Client: The target is the B5 domain of the phenylalanine--tRNA ligase beta subunit from Mycobacterium leprae: WSLPPIRIAVDLPDRIAGVVYNQGATTKRLTQIGAVVVDTVSSEGHTLTVTPPSWRPDLLQPSDLVEEVLRLEGLEVIRS

The starting design is an 87-residue minibinder: SPEAERLKRSLRRLLRFFKELVKKDKPDPEEAVRRINEIIAAVENGEKAAKVERMLKELRGSIGMTKVERGFMNFMLFRAGELKALQ

Folding the sequences together gives this model.
């Protein structure tokens, strides 16, 4: 049993936040929360297929994943 | 609605994080923190998303922001826009 995977453009956090995060930040941060992240490159662009960890049923749509990326980027700043 | 409540919870979480970033990064954060707390209260009190959006835009215009803070502000505005579409 696993939660439904969510497809997300690799640059969606950059586009919503209007800033450029470090290369690979989306994959890095989603992996840090325990998600399984699979790269997909197609004619439509570079996307990730993200399976949330079983304890995160609140991660339902791409914008929830963007929030996780931003939160972990912000936490690194606060702790530094 | 359940979606609106989920979006409000998200927005409150983002505002609290943004407040901590401002407190760490600004030499004189007291006015910005006060404004952030006003926005948190507006969300908690069920104020209209259009009002919350206006308060966020005014805050954005009143302080200098780091890259990470701009990202949070833009995402908070994104969430406020989603709430507005439901209202």
């Amino acid at each position: 049993w696993s939660l439904p995977p969510i497809r997300i453009a690799v640059d969606l956090p950059d586009r919503i936040a209007g800033v450029v995060y470090n290369q690979g930040a989306t994959t890095k941060r989603l992996t840090q929360i325990g998600a399984v992240v699979v790269d997909t490159v197609s004619s439509e662009g570079h996307t990730l297929t993200v399976t949330p960890p079983s304890w995160r049923p609140d991660l339902l749509q791409p914008s929830d994943l963007v929030e996780e990326v931003l939160r972990l980027e912000g936490l690194e700043v606060i702790r530094s | 609605s359940p979606e609106a409540e989920r979006l409000k919870r998200s927005l409150r979480r983002l505002l609290r994080f943004f407040k901590e970033l401002v407190k760490k990064d600004k030499p004189d954060p007291e006015e910005a923190v006060r404004r952030i707390n006003e926005i948190i209260a507006a969300v908690e009190n069920g104020e209209k998303a259009a009002k919350v959006e206006r308060m966020l835009k005014e805050l954005r215009g009143s302080i200098g922001m780091t890259k990470v803070e701009r990202g949070f502000m833009n995402f908070m505005l994104f969430r406020a826009g989603e709430l507005k579409a439901l209202q």

How does it sit?

Consultant: All structures and outcomes here are computed predictions, not assay measurements. On binder helix 1, R6 forms a salt bridge with target D64, while S10, R13 and L14 meet target E67. Farther along, F17, E20, L21 and K24 cover the target's stretch from R71 to S80.

On binder helix 4, K67 and N74 hydrogen-bond to the target backbone. V68, F72, F75 and F78 cover a hydrophobic surface including target I16, L70 and V77, and R79 pairs with target D64 and E67.

Client: How does the mutant S10N/N74W fare?

Consultant: It is predicted to bind far worse than the start. Binder S10 originally hydrogen-bonds to target E67, and N74 to the backbone of target A17. Tryptophan may be too bulky there, but the mutant has no reliable placement to confirm that.

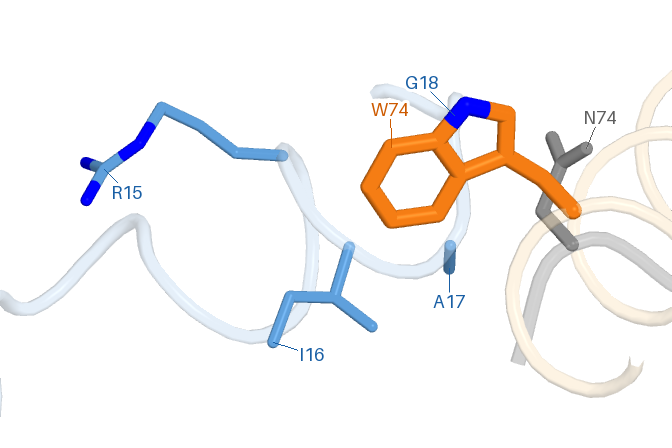
N74W near target I16, A17 and G18, with the old side chain gray, the new one orange and target residues blue. In every panel, a dashed line is a polar contact in that particular model; the text counts only contacts that most of the models share.

Client: What about L21V/F78D?

Consultant: It is a much poorer predicted binder, with no dependable pose. The replacements shorten a leucine lying against target G74, V77 and I78 and put a charge where a ring covers target I16. Burying aspartate there is plausibly costly.

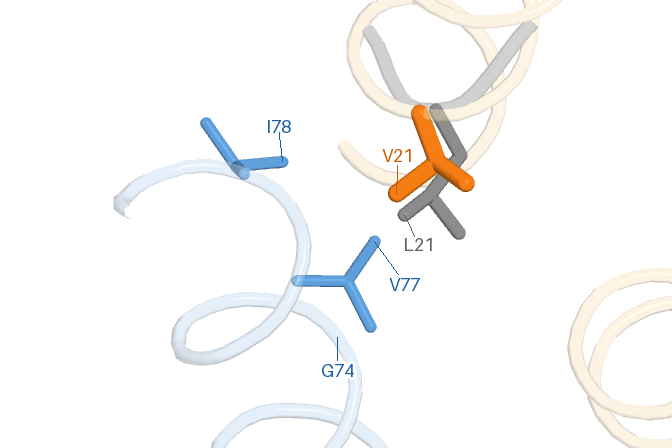
L21V, overlaid on the earlier pose, beside target G74, V77 and I78.

Client: And S10Q/F75A?

Consultant: It is far inferior by the score, and its docking is uncertain. Binder F75 normally rests on target I16, V66, E67 and L70. Alanine probably leaves a cavity, though glutamine may also disturb the hydrogen bond to target E67.

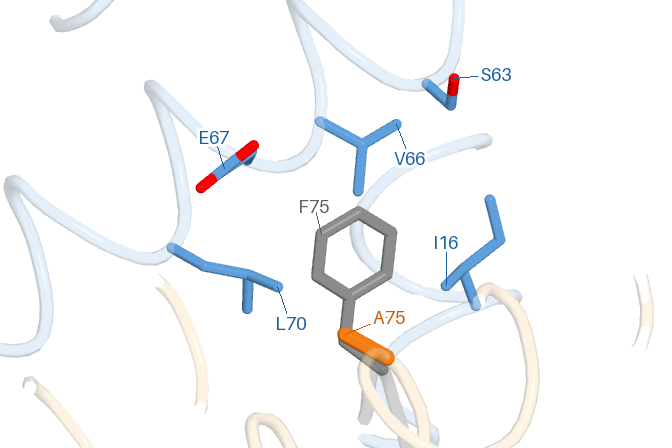
F75A among target I16, V66, E67 and L70.

Client: What does R6Y/F17L/L21S do?

Consultant: It is predicted to bind about as well, so the start remains the running best. Binder Y6 trades the salt bridge to target D64 for a hydrogen bond and packing. L17 keeps target R71 and L75, S21 keeps target I78, and E82 gains a hydrogen bond to target S63. These gains may offset the reduced hydrophobic coverage.

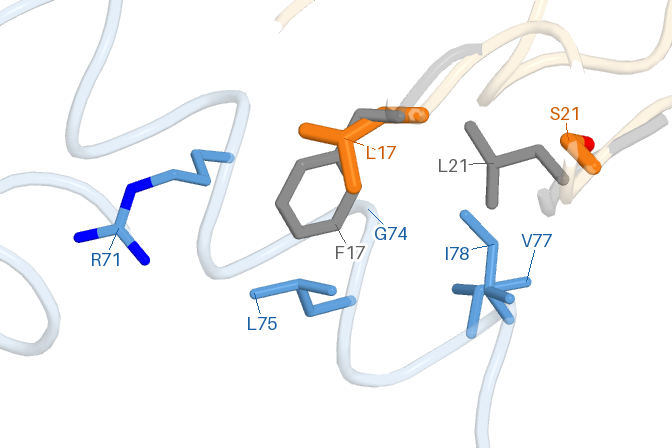
F17L/L21S facing target R71, L75 and I78.

Client: How about L14Y/L21K?

Consultant: Predicted binding is far worse, and no clear arrangement emerges. Tyrosine may crowd the spot where binder L14 meets target E67, while lysine brings a charge toward hydrophobic target V77 and I78.

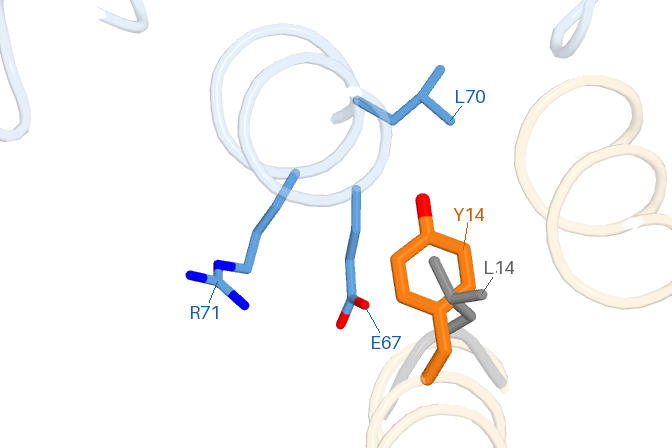
L14Y beside target E67, L70 and R71.

Client: And R6I/L21F/F75I?

Consultant: This is a far poorer predicted binder that cannot be placed reliably. Binder I6 cannot form a salt bridge with target D64, F21 adds bulk, and branched I75 probably fills the space by target L70 less well than a ring. Their effects cannot be separated.

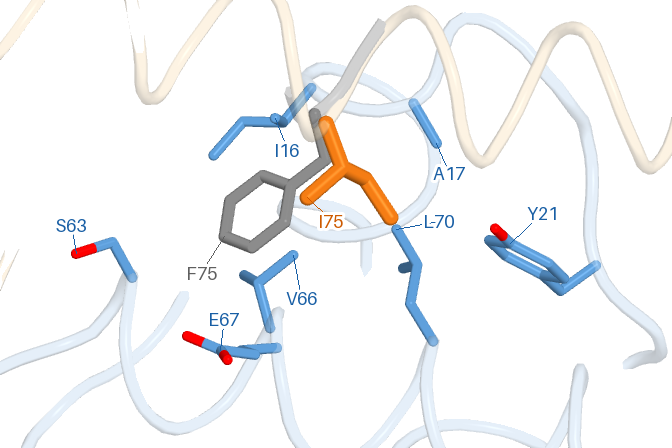
F75I, overlaid on the earlier pose, among target I16, V66, E67 and L70.

Client: What happens with K24Y/N74W?

Consultant: It is far inferior by the score, without a trustworthy pose. The original side chains hydrogen-bond to the backbone of target S80 and A17, respectively. Suspicion of N74W grows, although neither mutant carrying it isolates it.

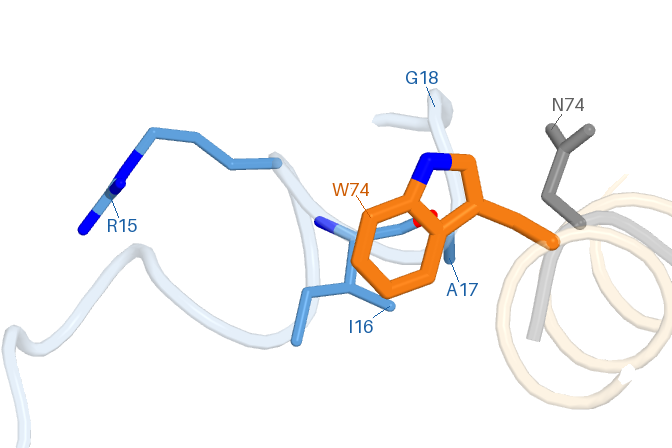
N74W, overlaid on the earlier pose, near target I16, A17 and G18.

Client: How does E20K/L21V/K67Y compare?

Consultant: It is predicted to bind worse. Binder positions 20 and 21 both let go of target I78. Y67 still lies against target V19 but loses lysine's hydrogen bond to the target V20 backbone, so both helices seem to lose some grip.

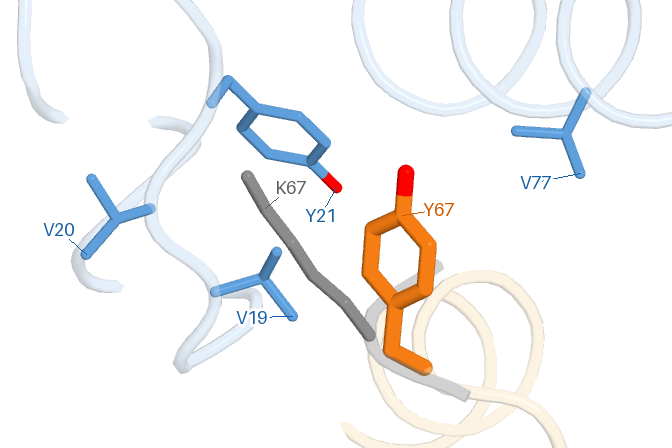
K67Y beside target V19, V20 and Y21.

Client: What about E47A/V68A?

Consultant: It is predicted to bind better and becomes the running best. Binder position 47, in a loop, has no lasting target contact before or after, and A68 keeps valine's contact with target V77. Elsewhere, R6 gains packing against target L60, while R79 packs against target S63 and E82 hydrogen-bonds to it. The smaller alanine may let helix 4 settle, though the loop replacement could contribute.

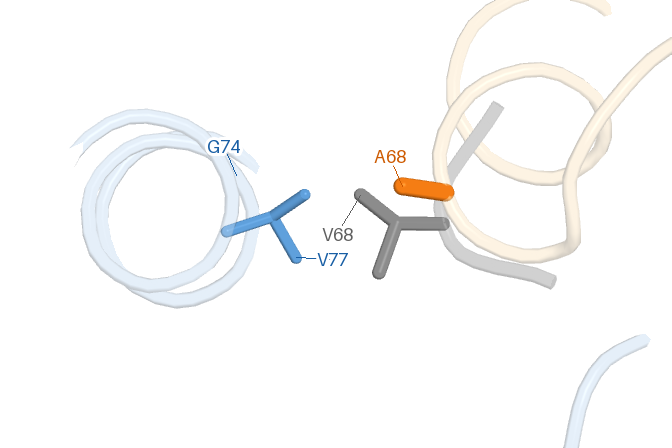
V68A beside target G74 and V77.

Client: From there, what does S10F/P27K/A47E do?

Consultant: It is a much poorer predicted binder, with its position unresolved. Phenylalanine cannot reproduce serine's hydrogen bond to target E67 and may crowd it. Binder loop positions 27 and 47 have no steady target contact to lose, so any effect there is probably indirect.

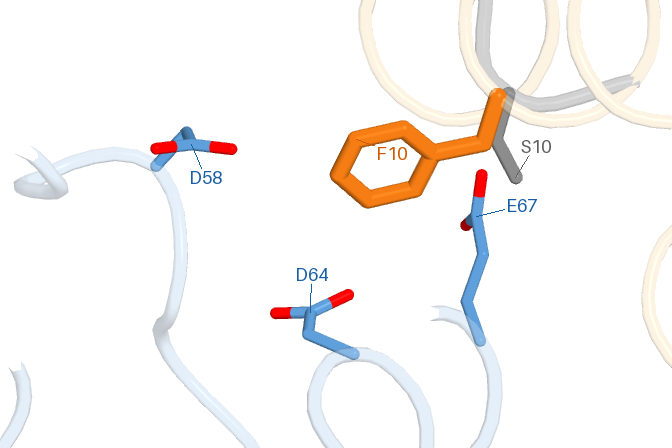
S10F, overlaid on the earlier pose, near target D58, D64 and E67.

Client: And F17I/K67E/G71K?

Consultant: It is inferior by the score. Binder I17 touches target R71 instead of G74, L75 and I78, and binder E67 loses target V19 and V20. The new K71 reaches target V19 and Y21 and forms a salt bridge with target E73, apparently too little compensation.

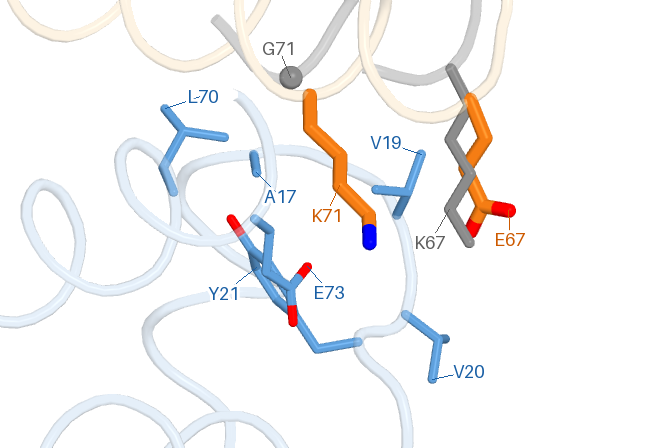
G71K/K67E near target V19, V20, Y21 and E73.

Client: How does R13H/F78Y/E82R fare?

Consultant: It is predicted to bind worse. Binder Y78 keeps target I16 and adds S63, but H13 loses the salt bridge to target E67, and R82 loses the hydrogen bonds to target Q61 and S63. The polar losses may outweigh the added packing.

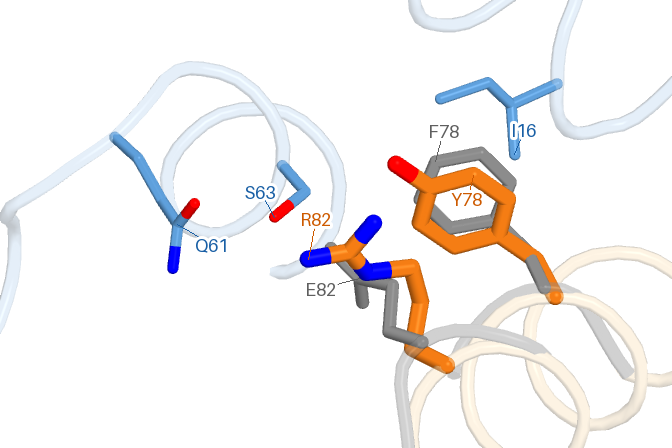
F78Y/E82R beside target I16, Q61 and S63.

Client: What of G71I/N74P?

Consultant: It is far inferior by the score and finds no convincing pose. Proline removes asparagine's hydrogen bond to target A17 and probably distorts helix 4. Isoleucine may also crowd the space where glycine skims target A17, V19, Y21 and L70.

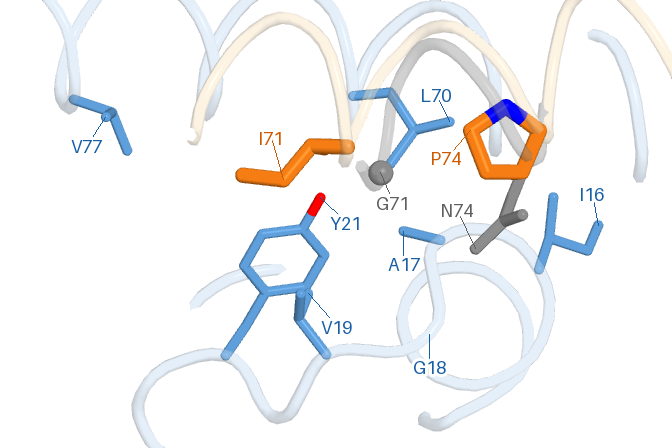
G71I/N74P near target A17, V19, Y21 and L70.

Client: And K67F/F78V?

Consultant: It is predicted to bind far worse. Binder F67 retains target V19 but cannot hydrogen-bond to target V20, and V78 hardly reaches target I16. N74 also stops packing against target A17, suggesting a looser fit along helix 4.

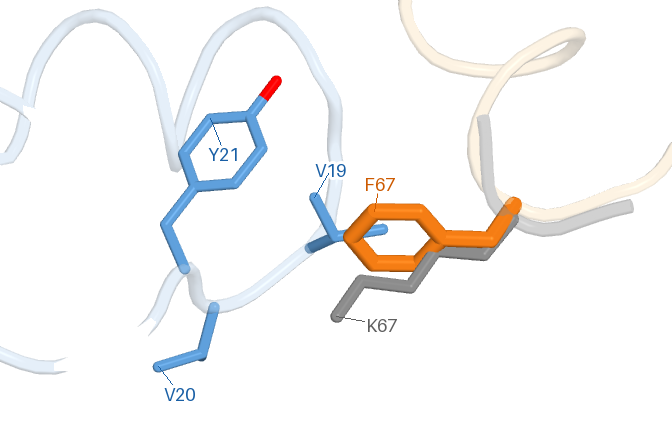
K67F beside target V19, V20 and Y21.

Client: What does A68V/R70I give?

Consultant: A poorer predicted binder. Binder V68 still meets target V77, and I70 rests on target V19, which arginine only brushes. However, R6 loses target L60 and E82 loses its bond to target S63. Both contacts arrived with the mutant containing V68A, which supports a benefit from alanine without proving it.

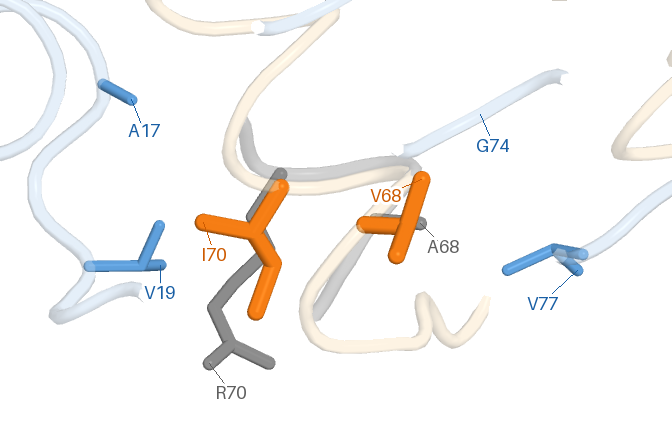
R70I/A68V near target A17, V19 and V77.

Client: How about A68E/F72L?

Consultant: It is inferior by the score. Binder E68 keeps target V77 but sets a charge against that hydrophobic side chain. L72 only grazes target L70, where phenylalanine packs. Either change could be responsible.

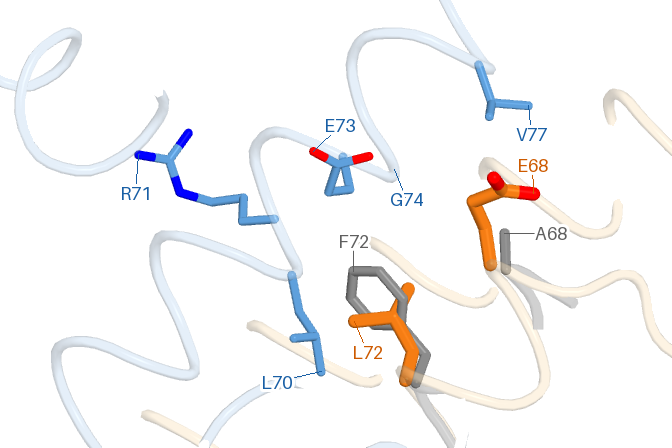
F72L/A68E near target L70, G74 and V77.

Client: And F17Y/R79H?

Consultant: Predicted binding is far worse, with no reliable placement. Histidine, shorter and mostly neutral, is unlikely to preserve arginine's salt bridges to target D64 and E67 or its hydrogen bond to target S63. Tyrosine also adds a hydroxyl near hydrophobic target L75 and I78.

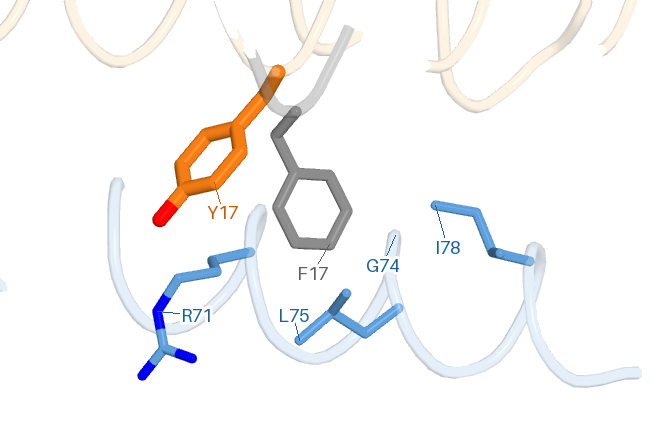
F17Y beside target R71, G74, L75 and I78.

Client: What happens with A4S/F17L/G71A?

Consultant: It is superior by the score and becomes the running best. Binder A71 packs against target V19, which glycine only skims, and alanine may also steady the helix. L17 meets target R71 in place of G74, L75 and I78, while position 4 stays off the interface. The contacts do not establish which replacement helps most.

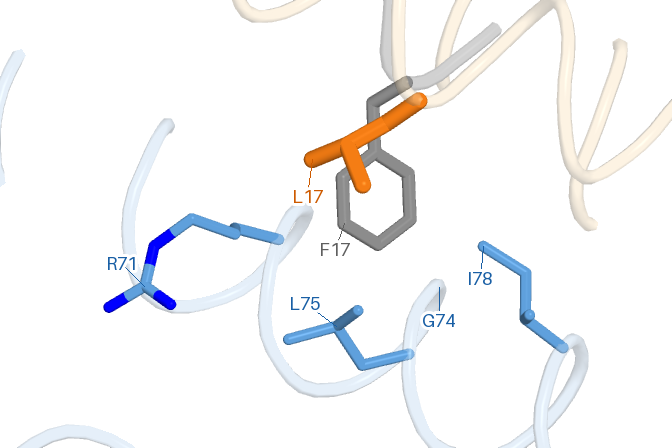
F17L beside target R71, G74, L75 and I78.

Client: Which design is best overall?

Consultant: The one carrying A4S/F17L/E47A/V68A/G71A, which has a confidently modelled interface and is predicted to bind far better than the start: SPESERLKRSLRRLLRLFKELVKKDKPDPEEAVRRINEIIAAVENGAKAAKVERMLKELRGSIGMTKAERAFMNFMLFRAGELKALQ

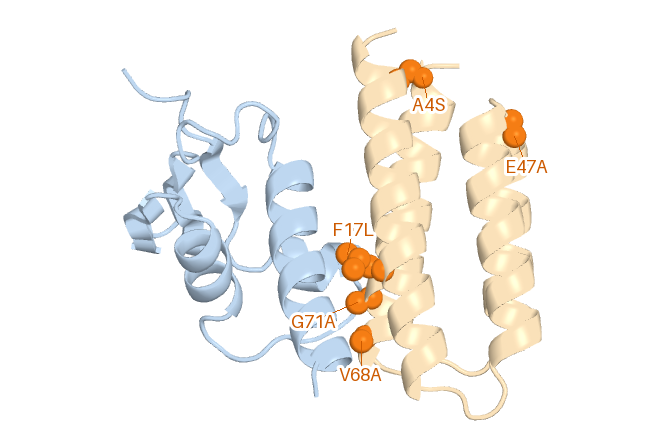
The final complex, with the target pale blue, the binder pale orange and side chains differing from the start as orange spheres.

Client: What does this target want from a binder?

Consultant: Every mutant combines replacements, so individual preferences are inferences. The predictions favor aromatic rings at binder positions 72, 75 and 78, covering target I16, V66 and L70. Beside them, they favor binder R13, R79 and a small polar S10 at acidic target E67, with L14 packed alongside. Binder R6 suits target D64, though tyrosine appears tolerable. Binder K67, N74 and K24 supply hydrogen bonds to the target backbone, and E82 bonds to target S63.

Alanine is favored at binder positions 68 and 71, against target V77 and V19. Leucine serves at binder positions 17 and 21, although serine at 21 is tolerated in one combination. The predictions argue against shrinking the helix 4 rings, putting charge against the hydrophobic surface, placing tryptophan or proline at binder position 74, and giving up the polar contacts of binder positions 10, 13, 67 and 79.